# A nanobody against a SmpA/OmlA domain

The target is a lipoprotein SmpA/OmlA domain-containing protein from Pseudomonadota, and the sequence used may represent only one domain.

Target sequence: MRPIIILCLALVGCSAGARFDKTAWRDADLSGRERAEMLPDFLTRYPLNGRTRTEIIALLGEPTPTDKWVGTEMTYVLGNDGSYMAIDHEWLLIELDQRQKAVSFETVRD

The binder is a 125-residue nanobody, numbered sequentially along its chain, as is the target, rather than by an antibody scheme.

Starting design: QVQLQESGGGLVQAGGSLRLSCAASGRTSSLIRMGWFRQAPGKEREFVAAIRLDYDTTKYVDSVKGRFTISRDNSKNTVYLEMNSLKPEDTAVYYCGAMERPLVLYYLPDAYDYWGQGTQVTVSS

In silico complex, binder last:
């Protein structure tokens, strides 16, 4: 590993992550970090709060099925959590109101 | 920084009703959500209901939907839990919680920064 890669990550690196693309998001290798790297660009261009469930599905596809976050209205796996062992996953959790509109979101590790 | 005081608990017959109150004082302008949890003897504290203070969005555990209603009075910094059609399994100490961060996991106790001391609800058969 060259020091230049580390300096890129410190100076530009992960902040210059991937541009969001619906096809890239749909086809992402969920054992990697492709979704996690697209997420900042997605949130900048498509602010979630106020969007309906249907609008979010049109952008991100169907939520990831899971029994980990049973009380949460929409969940998307983002990939591994970036740790050395990469055993745990990172998730986008979205809270909807009674009218099916997003009111908050959060990334979490399981 | 924030103090929570529950009231309104008591003994009631099955099928009866109670209204719990949670008065918040101190630095309440920073609160995003308030909620009710309950703890029966020998069990973990479990989620009952929550309300967003910025959106008035309400959430309930499935076992109380249609029987319990959470509401608030912004002029008094007070949140209420109207409990109808009470059952013996609703018997517990009811705690009010409040959170400052907009955490999505509103049904987990760890999401809440402040807690009241609890009020006992006992439903006799």

The site spans two stretches of target strand, L93 to D97 and V103 to V108, together with Q98 and the loop from K68 to E73. It mixes hydrophobic side chains with acidic ones, including E73, E95 and E106. All structures and outcomes here are computed, with no experiment behind them. Each mutant is made from, and compared with, the best design so far.

## CDR3 along the strands and loop

The first mutant is L103A+Y107W. Binder L103 grazes target E95 and E106, while binder Y107 rests against target G71 and hydrogen-bonds to T72. The mutant ranks lower. Alanine remains marginal, and tryptophan lies against G71 and T72 without the hydrogen bond, whose loss may explain the decline.

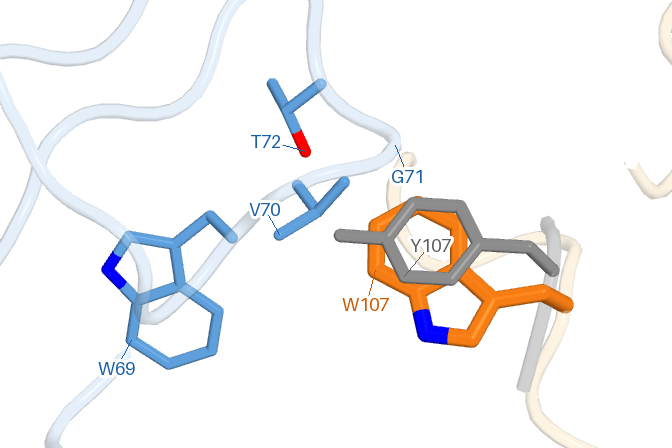
Y107W beside target W69, V70, G71 and T72, with the old side chain gray, the new one orange and target residues blue. Dashes in these pictures mark polar contacts in a single prediction; the text goes by what most predictions agree on, which may be fewer bonds.

In P102N+L103H, both original residues are peripheral: binder P102 brushes target S104, and L103 brushes target E95 and E106. Predicted affinity rises, and both mutations are carried forward. N102 hydrogen-bonds to target S104, which binder R52 no longer does, and H103 hydrogen-bonds to target E106. Turning glancing contacts into polar ones plausibly helps, although neither mutation can be credited alone.

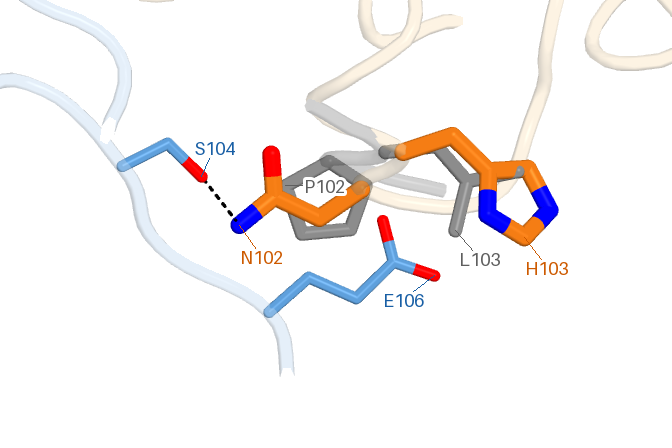
P102N and L103H with target S104 and E106.

## The acidic patch and its surroundings

R33K+Y107K alters binder R33, the CDR1 residue that forms a salt bridge with target E95, and Y107, the partner of target G71 and T72. The mutant ranks far lower, and no reliable complex emerges. Lysine keeps the charge at 33 but may not reproduce arginine's reach and bonding geometry; at 107 it removes an aromatic ring.

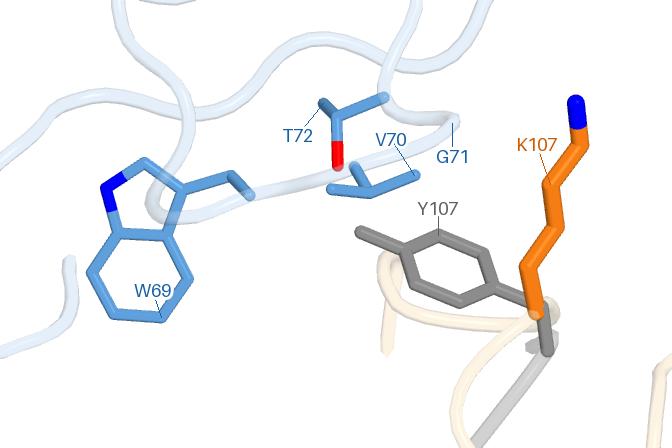
Y107K beside target W69, V70, G71 and T72.

Y106F+Y107F removes two hydroxyls from the binder. Y106 hydrogen-bonds to target E73 and the G71 backbone and leans on E95, while Y107 bonds to T72. The modelled interaction gets much weaker. F106 touches only G71, and F107 shifts to target W69 and V70, suggesting that the hydroxyls hold the rings in place.

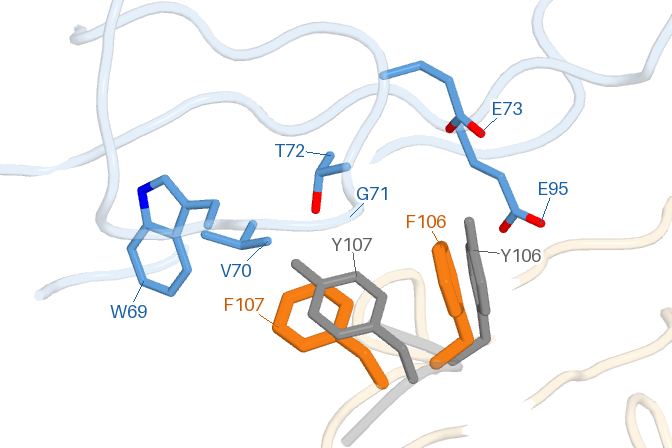
Y106F and Y107F with target W69 to E73 and E95.

In H103K+L105Y, binder H103 starts out hydrogen-bonded to target E106, and L105 sits against target W69 and L93. This pair is predicted to be harmful. K103 gains a salt bridge with E106, but Y105 trades L93 for target V108 while keeping W69. The larger ring may fit this hydrophobic patch less well than leucine.

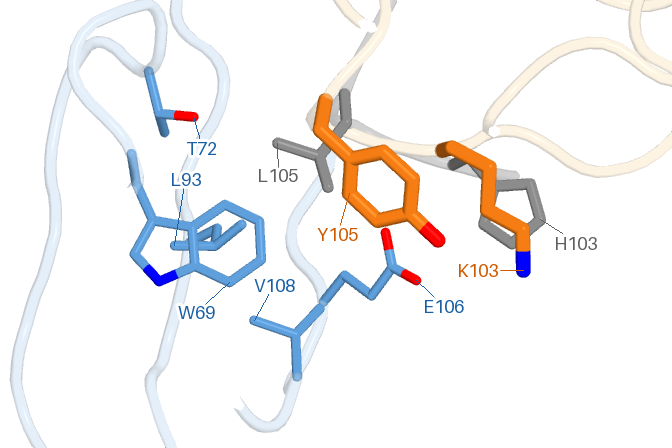
H103K and L105Y with target W69, T72, L93, E106 and V108.

R33I+T57I replaces the binder arginine paired with target E95 and a CDR2 threonine lying against target D97. Predicted affinity falls sharply. I57 touches E95 and D97, but I33 finds no lasting partner. Binder R52 and K59 lose their salt bridges to E95 and E73, and T58 its bond to target Q98, although K59 gains a bond to the G71 backbone. Removing R33 may unsettle the whole charged network.

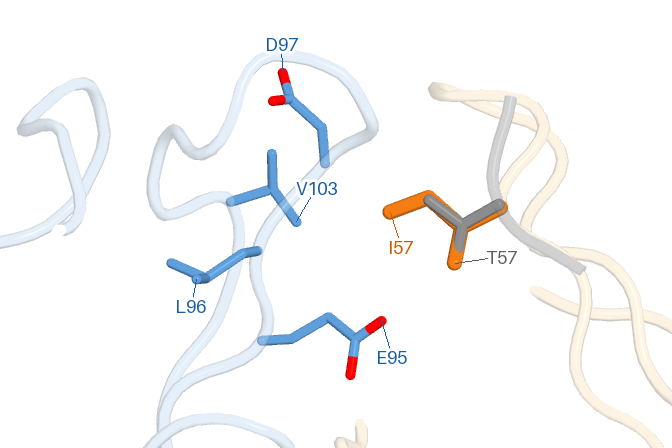
T57I near target E95, L96, D97 and V103, with the old binder laid onto the new pose.

R33T+Y107H changes the binder's contacts with target E95 and with G71 and T72, respectively. It ranks far lower, with no trustworthy binding pose. Threonine is short and uncharged and histidine is smaller than tyrosine, so both contacts could suffer.

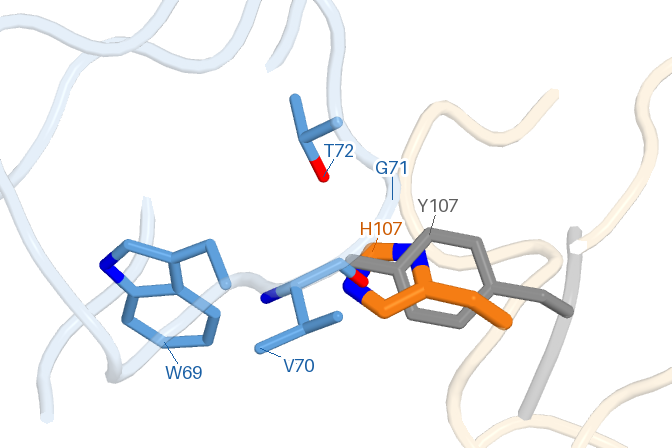
Y107H beside target W69, V70, G71 and T72.

R33S+N102D again alters the binder's salt bridge to target E95, this time along with N102, which hydrogen-bonds to target S104. The pair is predicted to be very harmful, and the complex cannot be modelled with confidence. Removing a positive charge and adding a negative one probably suits this acidic surface poorly.

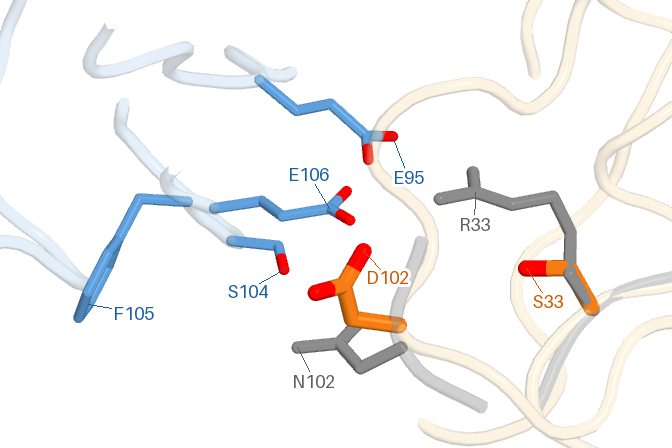
R33S and N102D near target E95, S104, F105 and E106, with the mutant laid onto the earlier design's pose.

Y106K+Y107S replaces the binder tyrosines that engage target G71, T72, E73 and E95. The mutant ranks much lower and has no dependable placement. Both new side chains can hydrogen-bond, so polarity without the rings appears insufficient.

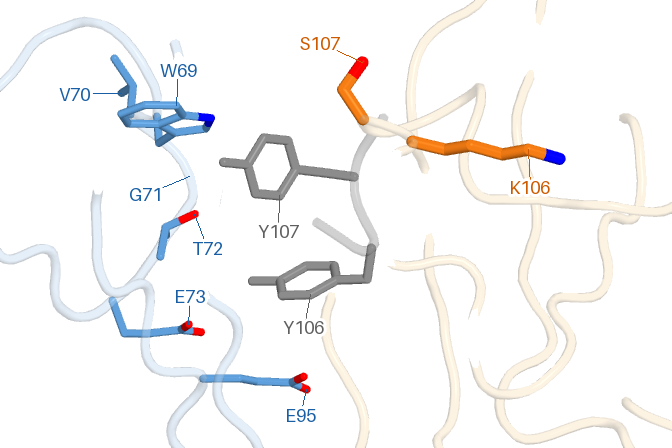
Y106K and Y107S near target W69 to E73 and E95, with the mutant laid onto the earlier design's pose.

## The rim near target E106 and Q98

A111R changes a binder CDR3 residue with no persistent target contact. It is predicted to be harmless, ranking about level, and is not kept. R111 forms a salt bridge with target E106, and binder R52 and N102 gain contacts around target V103 and S104. However, binder T57, T58 and K59 lose contacts with target D97, Q98 and E95, so gains and losses may cancel.

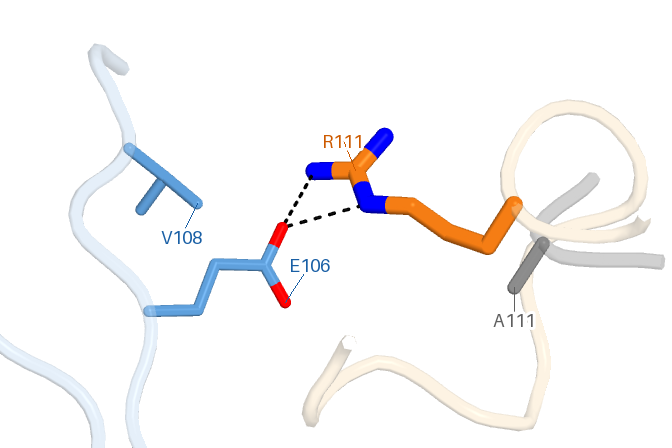
A111R with target E106 and V108.

In T58V+Y106F, binder T58 initially hydrogen-bonds to target Q98 through its backbone and side chain, and Y106 engages target G71, E73 and E95. The modelled interaction gets weaker. V58 only skims Q98, F106 merely rests on G71, and binder Y107 picks up target V70. The lost hydrogen bonds are the likely cost.

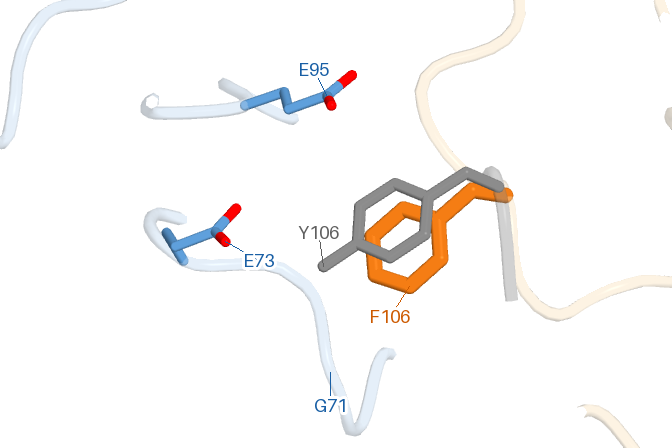
Y106F with target G71, E73 and E95.

T58H changes the same partner of target Q98 on its own. Predicted affinity is essentially unchanged, and T58 stays. Histidine lies against Q98 and hydrogen-bonds to it, as does the backbone of binder D56, suggesting that another polar residue can serve here.

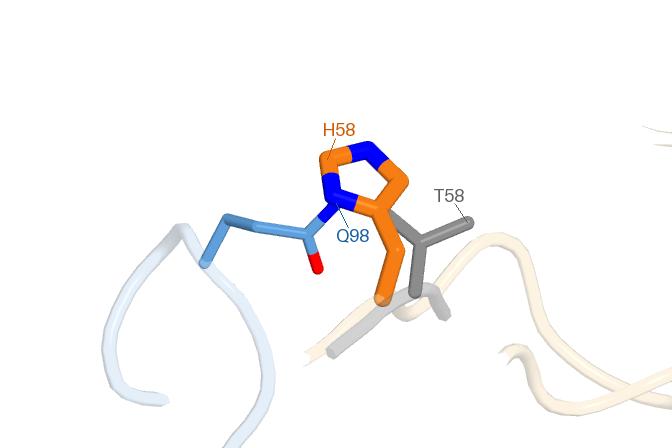
T58H with target Q98.

## CDR2 and CDR3 across the strands

Y55L+L105Y alters binder Y55, in light contact with target N49 and V103, and L105, which lies against target W69 and L93. The mutant ranks far lower and yields no credible complex. Tyrosine at 105 is again a suspect, but the sparse contacts of Y55 do not explain the size of the drop.

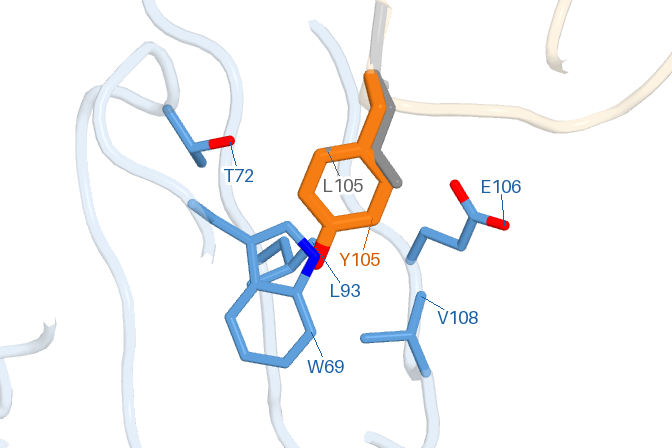
L105Y near target W69, T72, L93, E106 and V108, with the mutant laid onto the earlier design's pose.

K59R+N102Q enlarges two binder side chains. K59 forms a salt bridge with target E73, touches E95 and bonds to the L96 backbone; N102 bonds to target S104. Predicted affinity falls steeply. R59 keeps the E73 and L96 bonds and adds a salt bridge to E95, and binder R52 gains target V103. Yet Q102 touches S104 without bonding, and binder Y106 loses E73 and E95. Arginine may crowd out the tyrosine, though glutamine could share the blame.

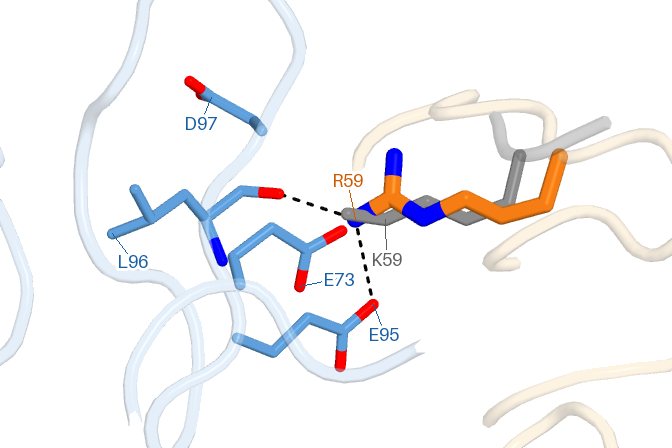
K59R with target E73, E95, L96 and D97.

R52K+Y106L changes binder R52, salt-bridged to target E95, and Y106, which engages target G71, E73 and E95. The combination is predicted to be very harmful, leaving the pose unresolved. Both mutations plausibly disturb the network around E95, one by shortening a charged side chain and the other by removing a ring and hydroxyl.

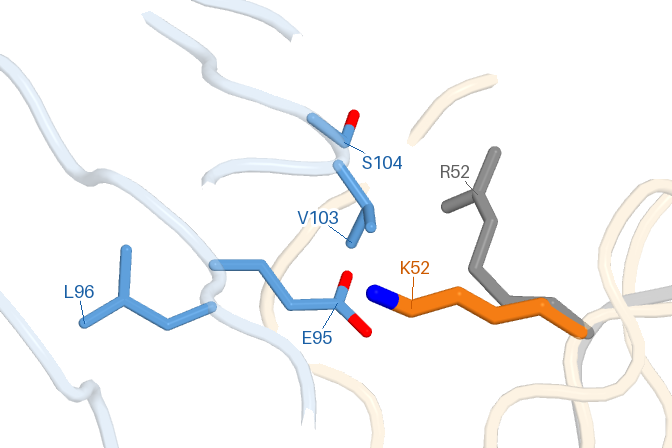
R52K near target E95, L96, V103 and S104, with the mutant laid onto the earlier design's pose.

T57I+A111R combines changes at binder T57, which lies against target D97, and A111, which has no regular partner. The modelled interaction gets stronger, and both mutations are carried forward. I57 keeps the D97 contact and R111 forms a salt bridge with target E106. New hydrogen bonds join binder R52 to target S104, D56 to Q98 and N102 to the V103 backbone, while binder T58 loses its bond to Q98 and K59 its contacts with E95 and L96. Since A111R alone is neutral, isoleucine seems to contribute, perhaps by preserving the D97 contact. This also points to R33I as the problem in R33I+T57I.

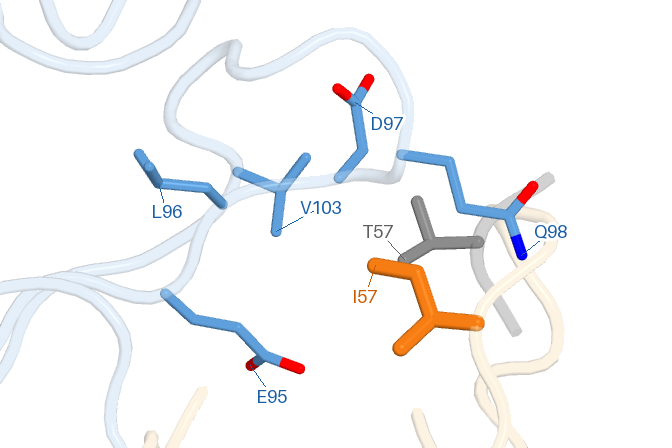
T57I with target E95, L96, D97, Q98 and V103.

H103L restores the starting residue where binder H103 touches and hydrogen-bonds to target E106. The mutant ranks higher and is kept. Leucine lies against E106 without a hydrogen bond. With R111 now pairing with that carboxylate, a nonpolar neighbour may fit better than another polar partner.

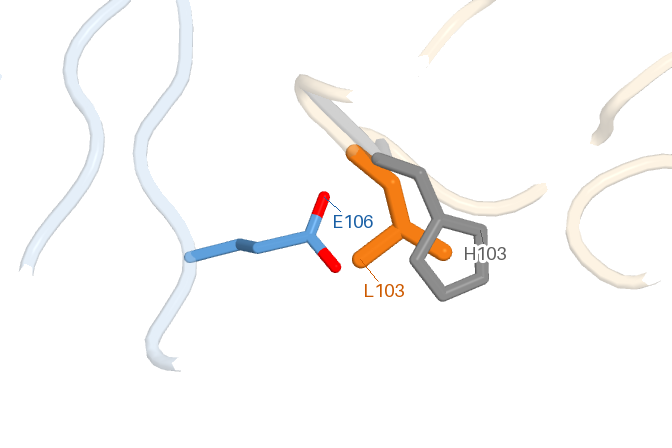
H103L with target E106.

## What the target wants from a binder

The best design overall carries T57I+P102N+A111R. It ranks far above the starting design, and its interface is predicted with confidence.

Final design: QVQLQESGGGLVQAGGSLRLSCAASGRTSSLIRMGWFRQAPGKEREFVAAIRLDYDITKYVDSVKGRFTISRDNSKNTVYLEMNSLKPEDTAVYYCGAMERNLVLYYLPDRYDYWGQGTQVTVSS

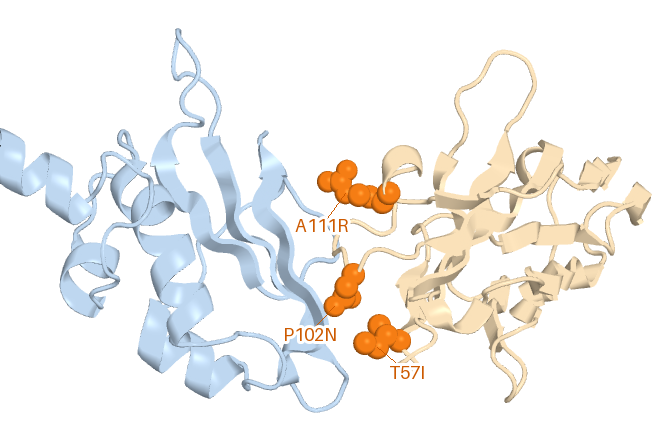
The final complex, with the target pale blue, the binder pale orange and side chains that differ from the start as orange spheres.

The predictions favor positive charges facing the target's glutamates: binder R33 and R52 at E95, K59 at E73 and R111 at E106. They also favor aliphatic residues along the strands. Binder V104, never mutated, lies across target L93 to E95 and S104 to E106; L105 covers target W69 and L93; and both bond to E106 through their backbones. Around these, the preferred combination is binder Y55 against target V103, I57 against D97, N102 beside target V103 and S104, and L103 against E106. Binder position 58 accepts threonine or histidine.

The predictions argue against replacing binder R33, Y106 or Y107, since every such mutant ranks lower, although the two tyrosines are not among the final model's main contacts. They also disfavor swapping arginine and lysine at 52 or 59, leucine at 55, tyrosine at 105, and aspartate or glutamine at 102. All of these warnings rest on paired mutations, so individual blame remains uncertain. Finally, a new salt bridge is not by itself enough to raise predicted affinity, and it appears most useful when the neighbouring contacts survive.